User: How can a nanobody grip a site that mixes greasy helical surfaces, charged side chains and the backbone of an exposed strand? The target is an endonuclease from Synergistota, possibly just one domain of it.

Target: MLIAMDPGTEKFGWAVSGDAGDLILSGVSPIGDIDEWTKAVLRGDTGFLEERAVERSAVPYSFSFPGFVIAGSGTGSSECIGRLVSSGLRVEKVPESFSTLRGRDLYWRIHPPRGFRRLVPKGLLIPPRDVDDLAAWSLILDYICSKKEVSCNKVRGGIGGIQDA

Starting nanobody: QVQLQESGGGLVQAGGSLRLSCAASGRTGGINTMGWFRQAPGKEREFVAAIFLIVDTTNYADSVKGRFTISRDNAKNTVYLQMNSLKPEDTAVYYCAAFTFSGRPSGYTYWGQGTQVTVSS

Folding the sequences together gives this model.
Amino acid sequence: MLIAMDPGTEKFGWAVSGDAGDLILSGVSPIGDIDEWTKAVLRGDTGFLEERAVERSAVPYSFSFPGFVIAGSGTGSSECIGRLVSSGLRVEKVPESFSTLRGRDLYWRIHPPRGFRRLVPKGLLIPPRDVDDLAAWSLILDYICSKKEVSCNKVRGGIGGIQDA
Amino acid sequence: QVQLQESGGGLVQAGGSLRLSCAASGRTGGINTMGWFRQAPGKEREFVAAIFLIVDTTNYADSVKGRFTISRDNAKNTVYLQMNSLKPEDTAVYYCAAFTFSGRPSGYTYWGQGTQVTVSS
Repeated sequence: MLIAMDPGTEKFGWAVSGDAGDLILSGVSPIGDIDEWTKAVLRGDTGFLEERAVERSAVPYSFSFPGFVIAGSGTGSSECIGRLVSSGLRVEKVPESFSTLRGRDLYWRIHPPRGFRRLVPKGLLIPPRDVDDLAAWSLILDYICSKKEVSCNKVRGGIGGIQDA
Repeated sequence: QVQLQESGGGLVQAGGSLRLSCAASGRTGGINTMGWFRQAPGKEREFVAAIFLIVDTTNYADSVKGRFTISRDNAKNTVYLQMNSLKPEDTAVYYCAAFTFSGRPSGYTYWGQGTQVTVSS
């Protein structure tokens, strides 16, 4: 399994996936929950995680802590990362450039727009909720790409080649 | 609202090959993962293979790695399971499954009717 956190100042996104980057569950939690979240991850307390999830796959799973957490290293991340390390977690840092845009793209991939919204470019659609959890999932996907040292255009969903302006 | 139709099961000698197909119809736009499970007589249903449709990544049970390949047809709502080097232990009813996400409760699982695969010695 792979686990990631998208750190913030008031909240953090988190995601749990299989080894192939297949999302299992994800959530957005207040920063004050970070110590309890860390304990749940270390202990394999899936009840705690599932109660706080905003996305849950129907795919059956058995939790297996991978020995580390993937974390974004952008603005506001150093306090969150410091708390993880102080709790005994090993942290693998990844850059989190454009993670909000990738989180929005991932939202519409797992919740395709319906009706006339299918005609609107996905970059112009705003999800009905915060997507910090899917930004954390994008960090897992980036991590997998970096470790395999292969082209990741499909993993990144076409964000990398298209002009955003 | 998703219907799954399996095909390609049958009888094959050990060492042989079969290709299973699963066609999805209905409201398929919300499907994020498709996969195969199997159930031998007197045993619980077990995971075989899955494809995560968003990024085309695949997972396999250890017992089938290197012998089975899951794939999909981009032009069709169809996934395939290519089963090579079949063993008598692979004898089971094979079920196609489709999985969605939801926040609360969990997403939905859709099952096909199953197709029998029998591997003779």

Expert: It has to cover nonpolar surface while leaving polar groups with partners. In the starting design, the binder's CDR2 loop rests against target residues including A20 and W137, while CDR3 hydrogen-bonds to the backbone of target R56 and A58. Numbering is sequential along each chain, not an antibody scheme. Every structure and outcome here is computed, with no binding measured.

User: What does V55->L do in the binder's CDR2?

Expert: It scores far above the start and becomes the current lead. Valine touches target V155, whereas leucine packs against L141 and I144 on a target helix. Binder F52 also gains contact with target A20 and L141. The longer side chain probably reaches a hydrophobic patch that valine misses.

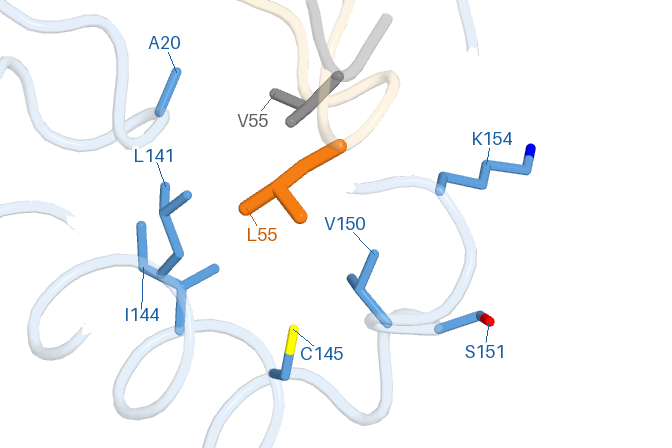
Binder V55->L near target L141 and I144, with the old side chain gray, the new one orange and target residues blue. The close-ups each come from a single predicted structure, whose polar contacts are dashed; the description keeps to bonds found in a majority of the models.

User: And S106->R in CDR3?

Expert: It scores about level with the current lead and is not kept. Serine only grazes target R56 and A58. Arginine lies against both, forms a salt bridge with target E50 and hydrogen-bonds to the target's S57 backbone. Binder T100 gains a backbone bond to target A58, while binder F101 loses contact with target R56. The cost of desolvating and ordering arginine may cancel the gains.

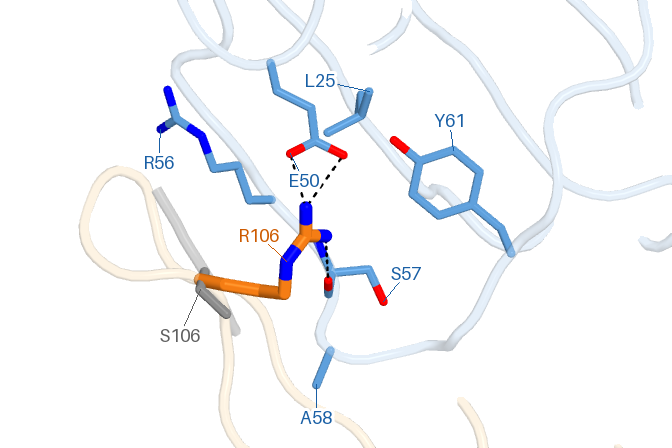
Binder S106->R with target E50, R56, S57 and A58.

User: What about L55->G?

Expert: That design scores far below the current lead. Leucine's packing on target L141 and I144 gives way to a prediction with no reliable pose. Glycine removes the side chain and loosens the backbone, so the loop plausibly loses an anchor.

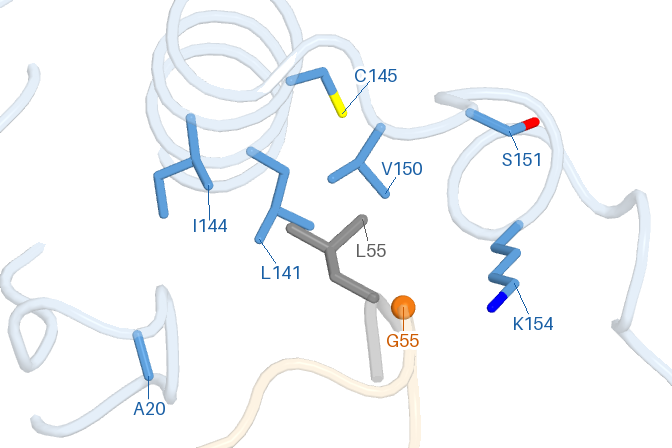
Binder L55->G with target L141, I144 and C145.

User: How does G107->L fare in CDR3?

Expert: It lands far below the current lead. Glycine makes a backbone-to-backbone hydrogen bond with target R56. Leucine leans on target R56 and S57, but that bond is gone. A side chain here probably keeps the two backbones from meeting.

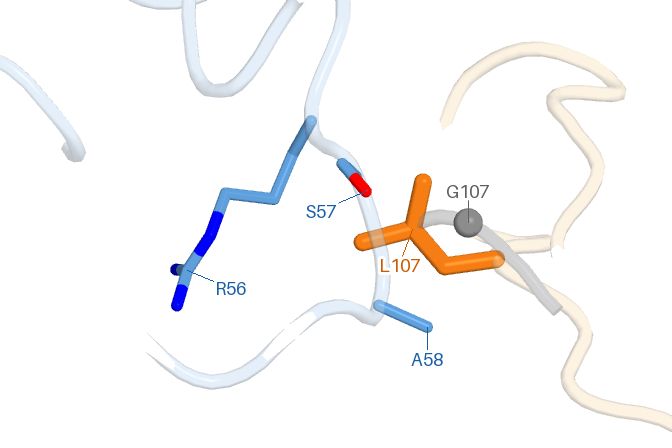
Binder G107->L with target R56, S57 and A58.

User: And G107->Y?

Expert: Tyrosine scores below the current lead. It rests on target S57 and A58, again without glycine's bond to R56. Both replacements suggest that the bond is worth more than added packing, though the contacts don't explain why tyrosine costs less than leucine.

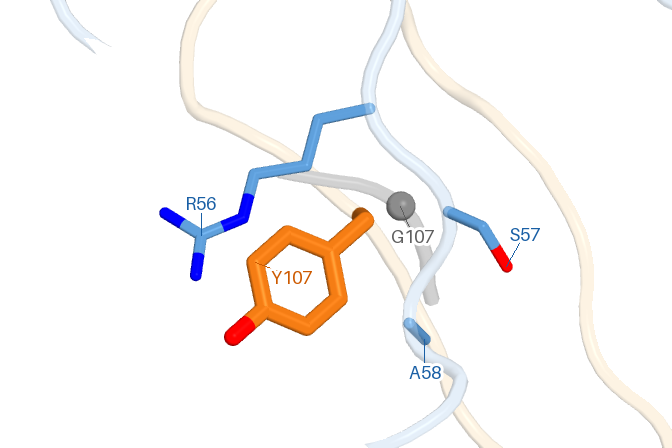
Binder G107->Y with target R56, S57 and A58.

User: What happens with N59->I in CDR2?

Expert: The design scores below the current lead. Asparagine brushes target A20 and D22, while isoleucine packs on A20 alone. A polar residue may be the more comfortable neighbor for that aspartate.

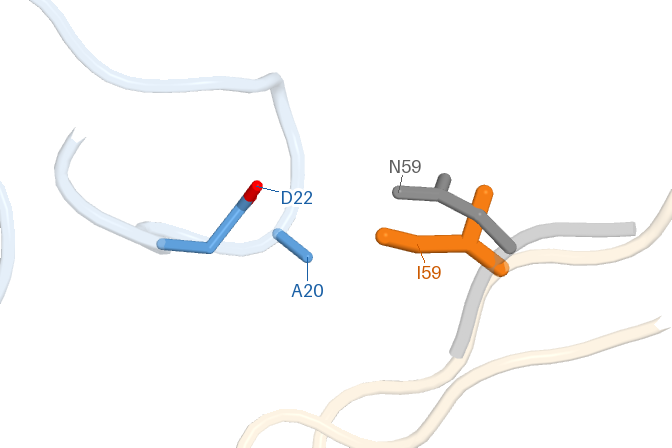
Binder N59->I with target A20 and D22.

User: What about M34->Q in CDR1?

Expert: The score is essentially unchanged, so methionine stays. It has only a faint contact with target I159, and glutamine has no consistent contact at all. This position seems to contribute little to the interface.

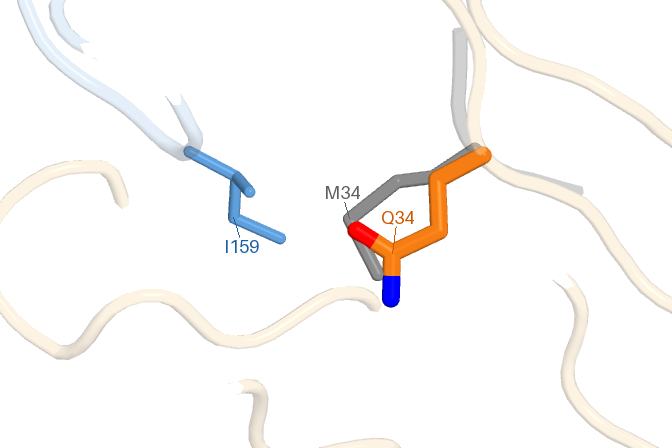
Binder M34->Q with target I159.

User: How does G103->L do in CDR3?

Expert: It falls below the current lead. Glycine sits lightly against target V54, E55 and H111, and leucine packs on H111. Binder R72 also ends up near target K154, pairing two positive charges. That repulsion or the loss of glycine's flexibility could outweigh the new contact.

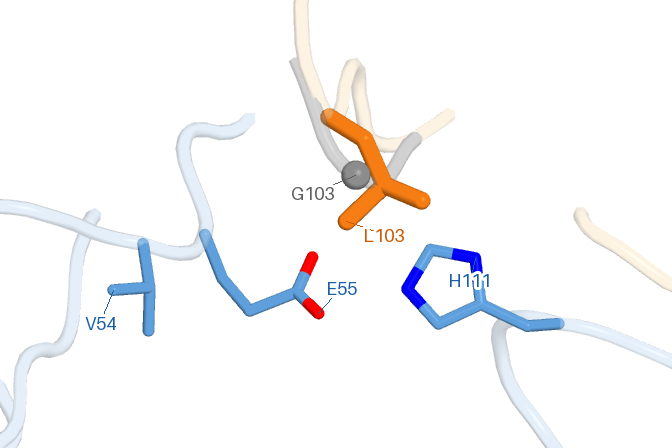
Binder G103->L with target V54, E55 and H111.

User: And T109->A, also in CDR3?

Expert: This swap scores above the current lead and is carried forward alongside L55. Threonine and alanine both just skim target A58, so the contacts don't explain the gain. An effect on the loop's shape is one possibility.

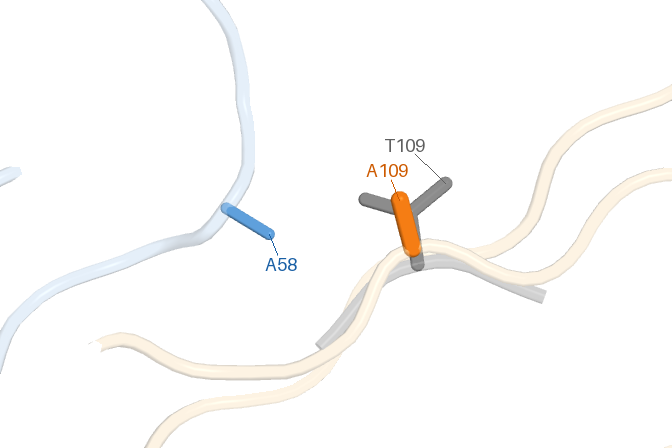
Binder T109->A with target A58.

User: What does T28->I do in CDR1?

Expert: It roughly ties with the current lead and is left out. Threonine packs on target I162. Isoleucine keeps that contact, adds Q163 and D164, and hydrogen-bonds to D164 through its backbone. These residues lie in the target's C-terminal tail, which may be too mobile to reward extra contact.

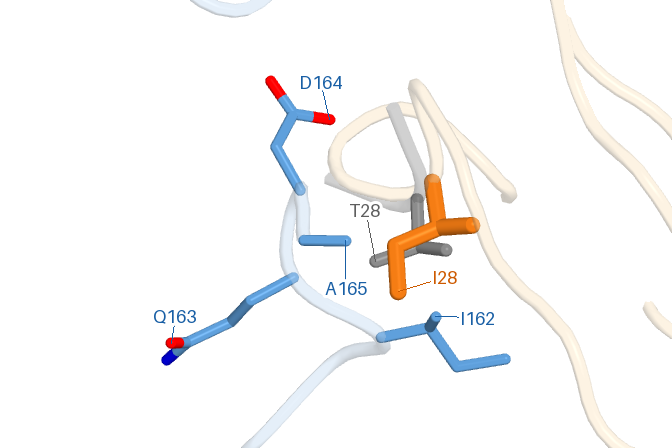
Binder T28->I with target I162, Q163 and D164.

User: What about L55->R?

Expert: Arginine scores far below the current lead. Where leucine sits against target L141 and I144, no dependable pose emerges. A charged group is probably a poor match for that nonpolar patch.

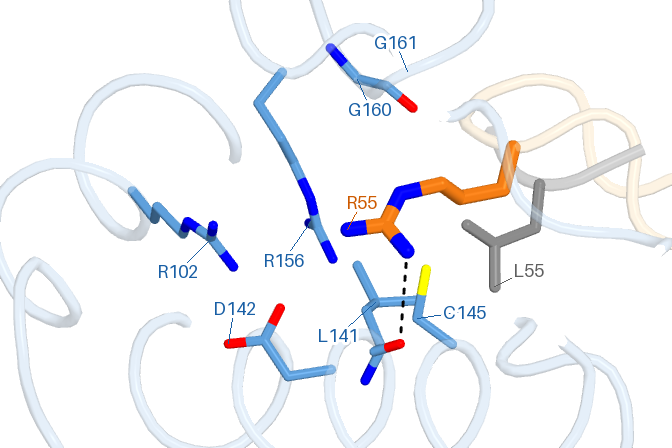
Binder L55->R with target L141, D142 and C145.

User: And L55->I?

Expert: This one also comes in far below the current lead. Isoleucine keeps target I144 but loses L141, touching C145 and C152 instead. Hydrophobicity alone does not seem enough. Isoleucine and valine both branch next to the backbone and both miss L141, which suggests that leucine's shape matters.

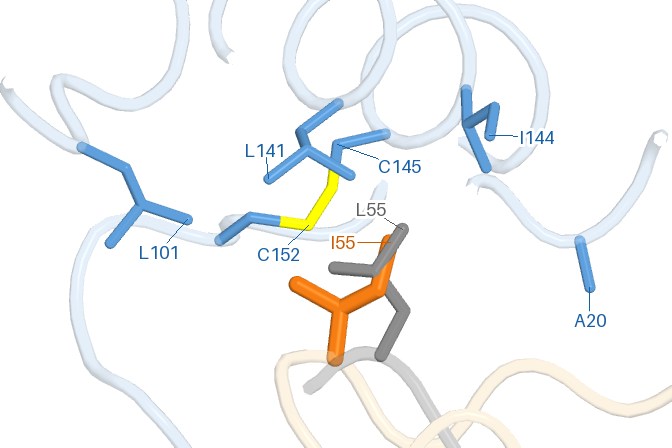
Binder L55->I with target L141, I144, C145 and C152.

User: How does G26->W fare in CDR1?

Expert: It scores below the current lead. Glycine grazes target A165, and tryptophan does no more than graze Q163. Binder I31 loses its backbone hydrogen bond to target R109, and binder R27 moves away from the like charge of target R114. The bulky ring may reshape the loop, costing a bond while burying little.

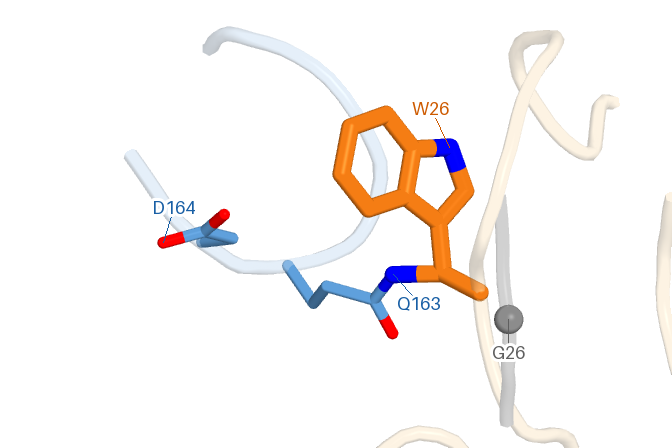
Binder G26->W with target Q163 and D164.

User: What happens with I54->R in CDR2?

Expert: The design drops far below the current lead. In the lead, isoleucine packs on target W137 and I159. Arginine instead hydrogen-bonds with target R109 and lies against R109, I110 and P112, and the whole pose shifts.

Binder N32, T33 and T100 pick up contacts, but binder I31 loses its bond to target R109, and binder F52 leaves target A20 and G21. The new contacts apparently cannot make up for disturbing the hydrophobic seat of CDR2.

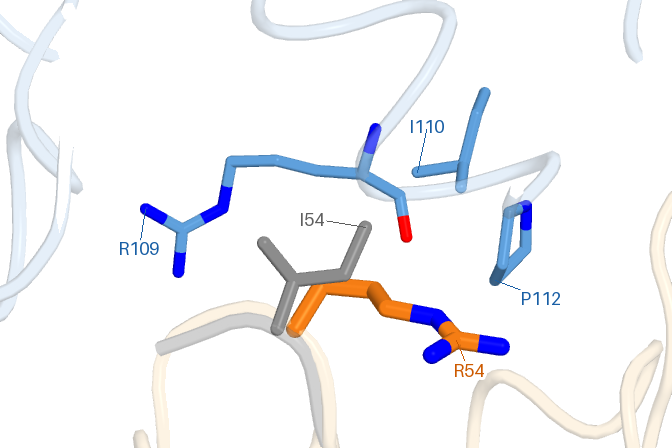
Binder I54->R with target R109, I110 and P112, the old binder laid onto the new pose.

User: And T57->S in the same loop?

Expert: Serine scores below the current lead. Both residues touch target A20 and hydrogen-bond to its backbone, so the contacts offer no clear reason. Threonine's methyl group may fill a little space or help orient the hydroxyl.

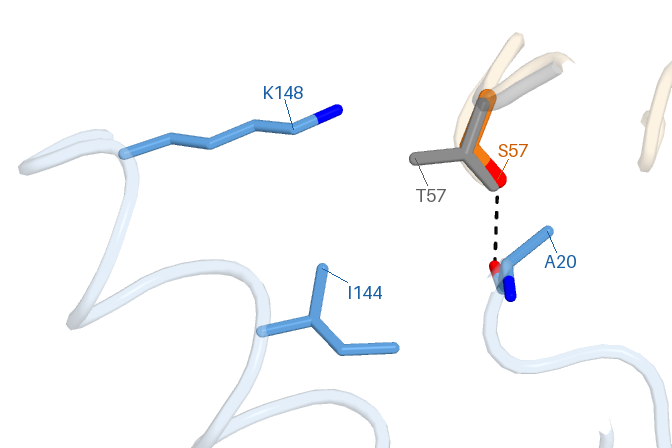
Binder T57->S with target A20, I144 and K148.

User: What does F101->I do in CDR3?

Expert: It scores above the current lead and takes its place. Phenylalanine packs on target L23, R56, S57 and I110, and isoleucine keeps these except for trading R56 for E55. Binder T100 and G103 gain backbone hydrogen bonds to target A58 and E55 respectively, and binder R27 now packs on target R114. The smaller side chain may let CDR3 settle closer to the strand while still covering L23 and I110.

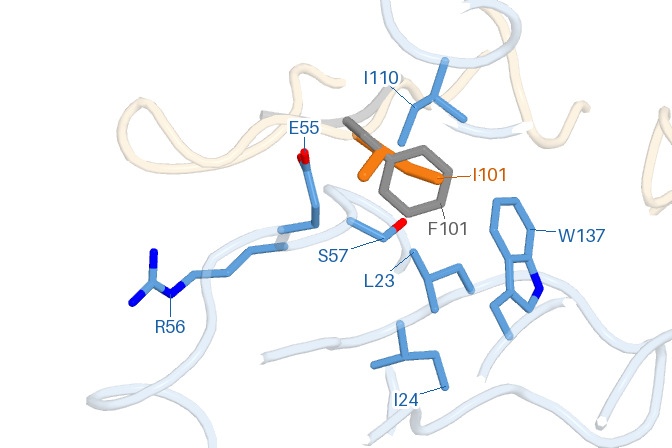
Binder F101->I with target L23, E55, R56, S57 and I110.

User: Which design is best overall?

Expert: The one combining V55->L, T109->A and F101->I. It scores far above the start, and its interface is predicted with confidence.

Final nanobody: QVQLQESGGGLVQAGGSLRLSCAASGRTGGINTMGWFRQAPGKEREFVAAIFLILDTTNYADSVKGRFTISRDNAKNTVYLQMNSLKPEDTAVYYCAAFTISGRPSGYAYWGQGTQVTVSS

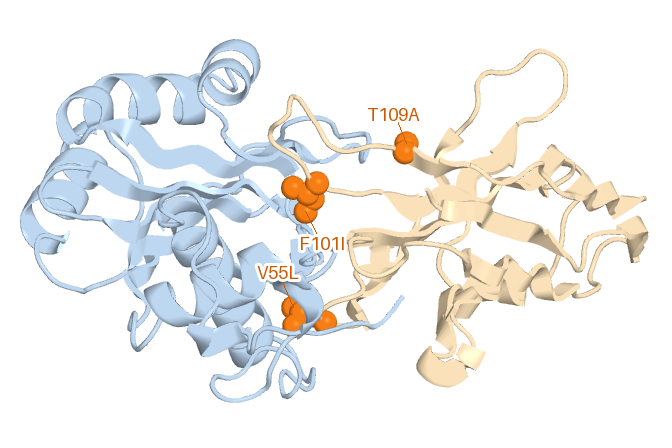
The whole final complex, with the target pale blue, the binder pale orange and side chains that differ from the start as orange spheres.

User: So what does this target want from a binder?

Expert: The predictions favor a well-fitted hydrophobic CDR2. Binder position 55 wants leucine against target L141 and I144, with valine, isoleucine, glycine and arginine all far behind. Binder I54 and F52 add nonpolar cover over target W137. Around them, binder T57 bonds to the target's A20 backbone, and binder D56 forms a salt bridge with target K154, though F52 and D56 are never swapped.

In CDR3, they favor close backbone pairing: binder T100 with target A58, binder S102 and G107 with target R56, and binder G103 with target E55. Binder position 101 prefers isoleucine to phenylalanine against target L23 and I110, and binder 109 prefers alanine to threonine.

On the binder, the predictions argue against bulky replacements for G26, G103 and G107, arginine at 54 or 55, isoleucine at 59 and serine at 57. Extra contacts from binder positions 28 and 106 bring no clear gain in predicted binding.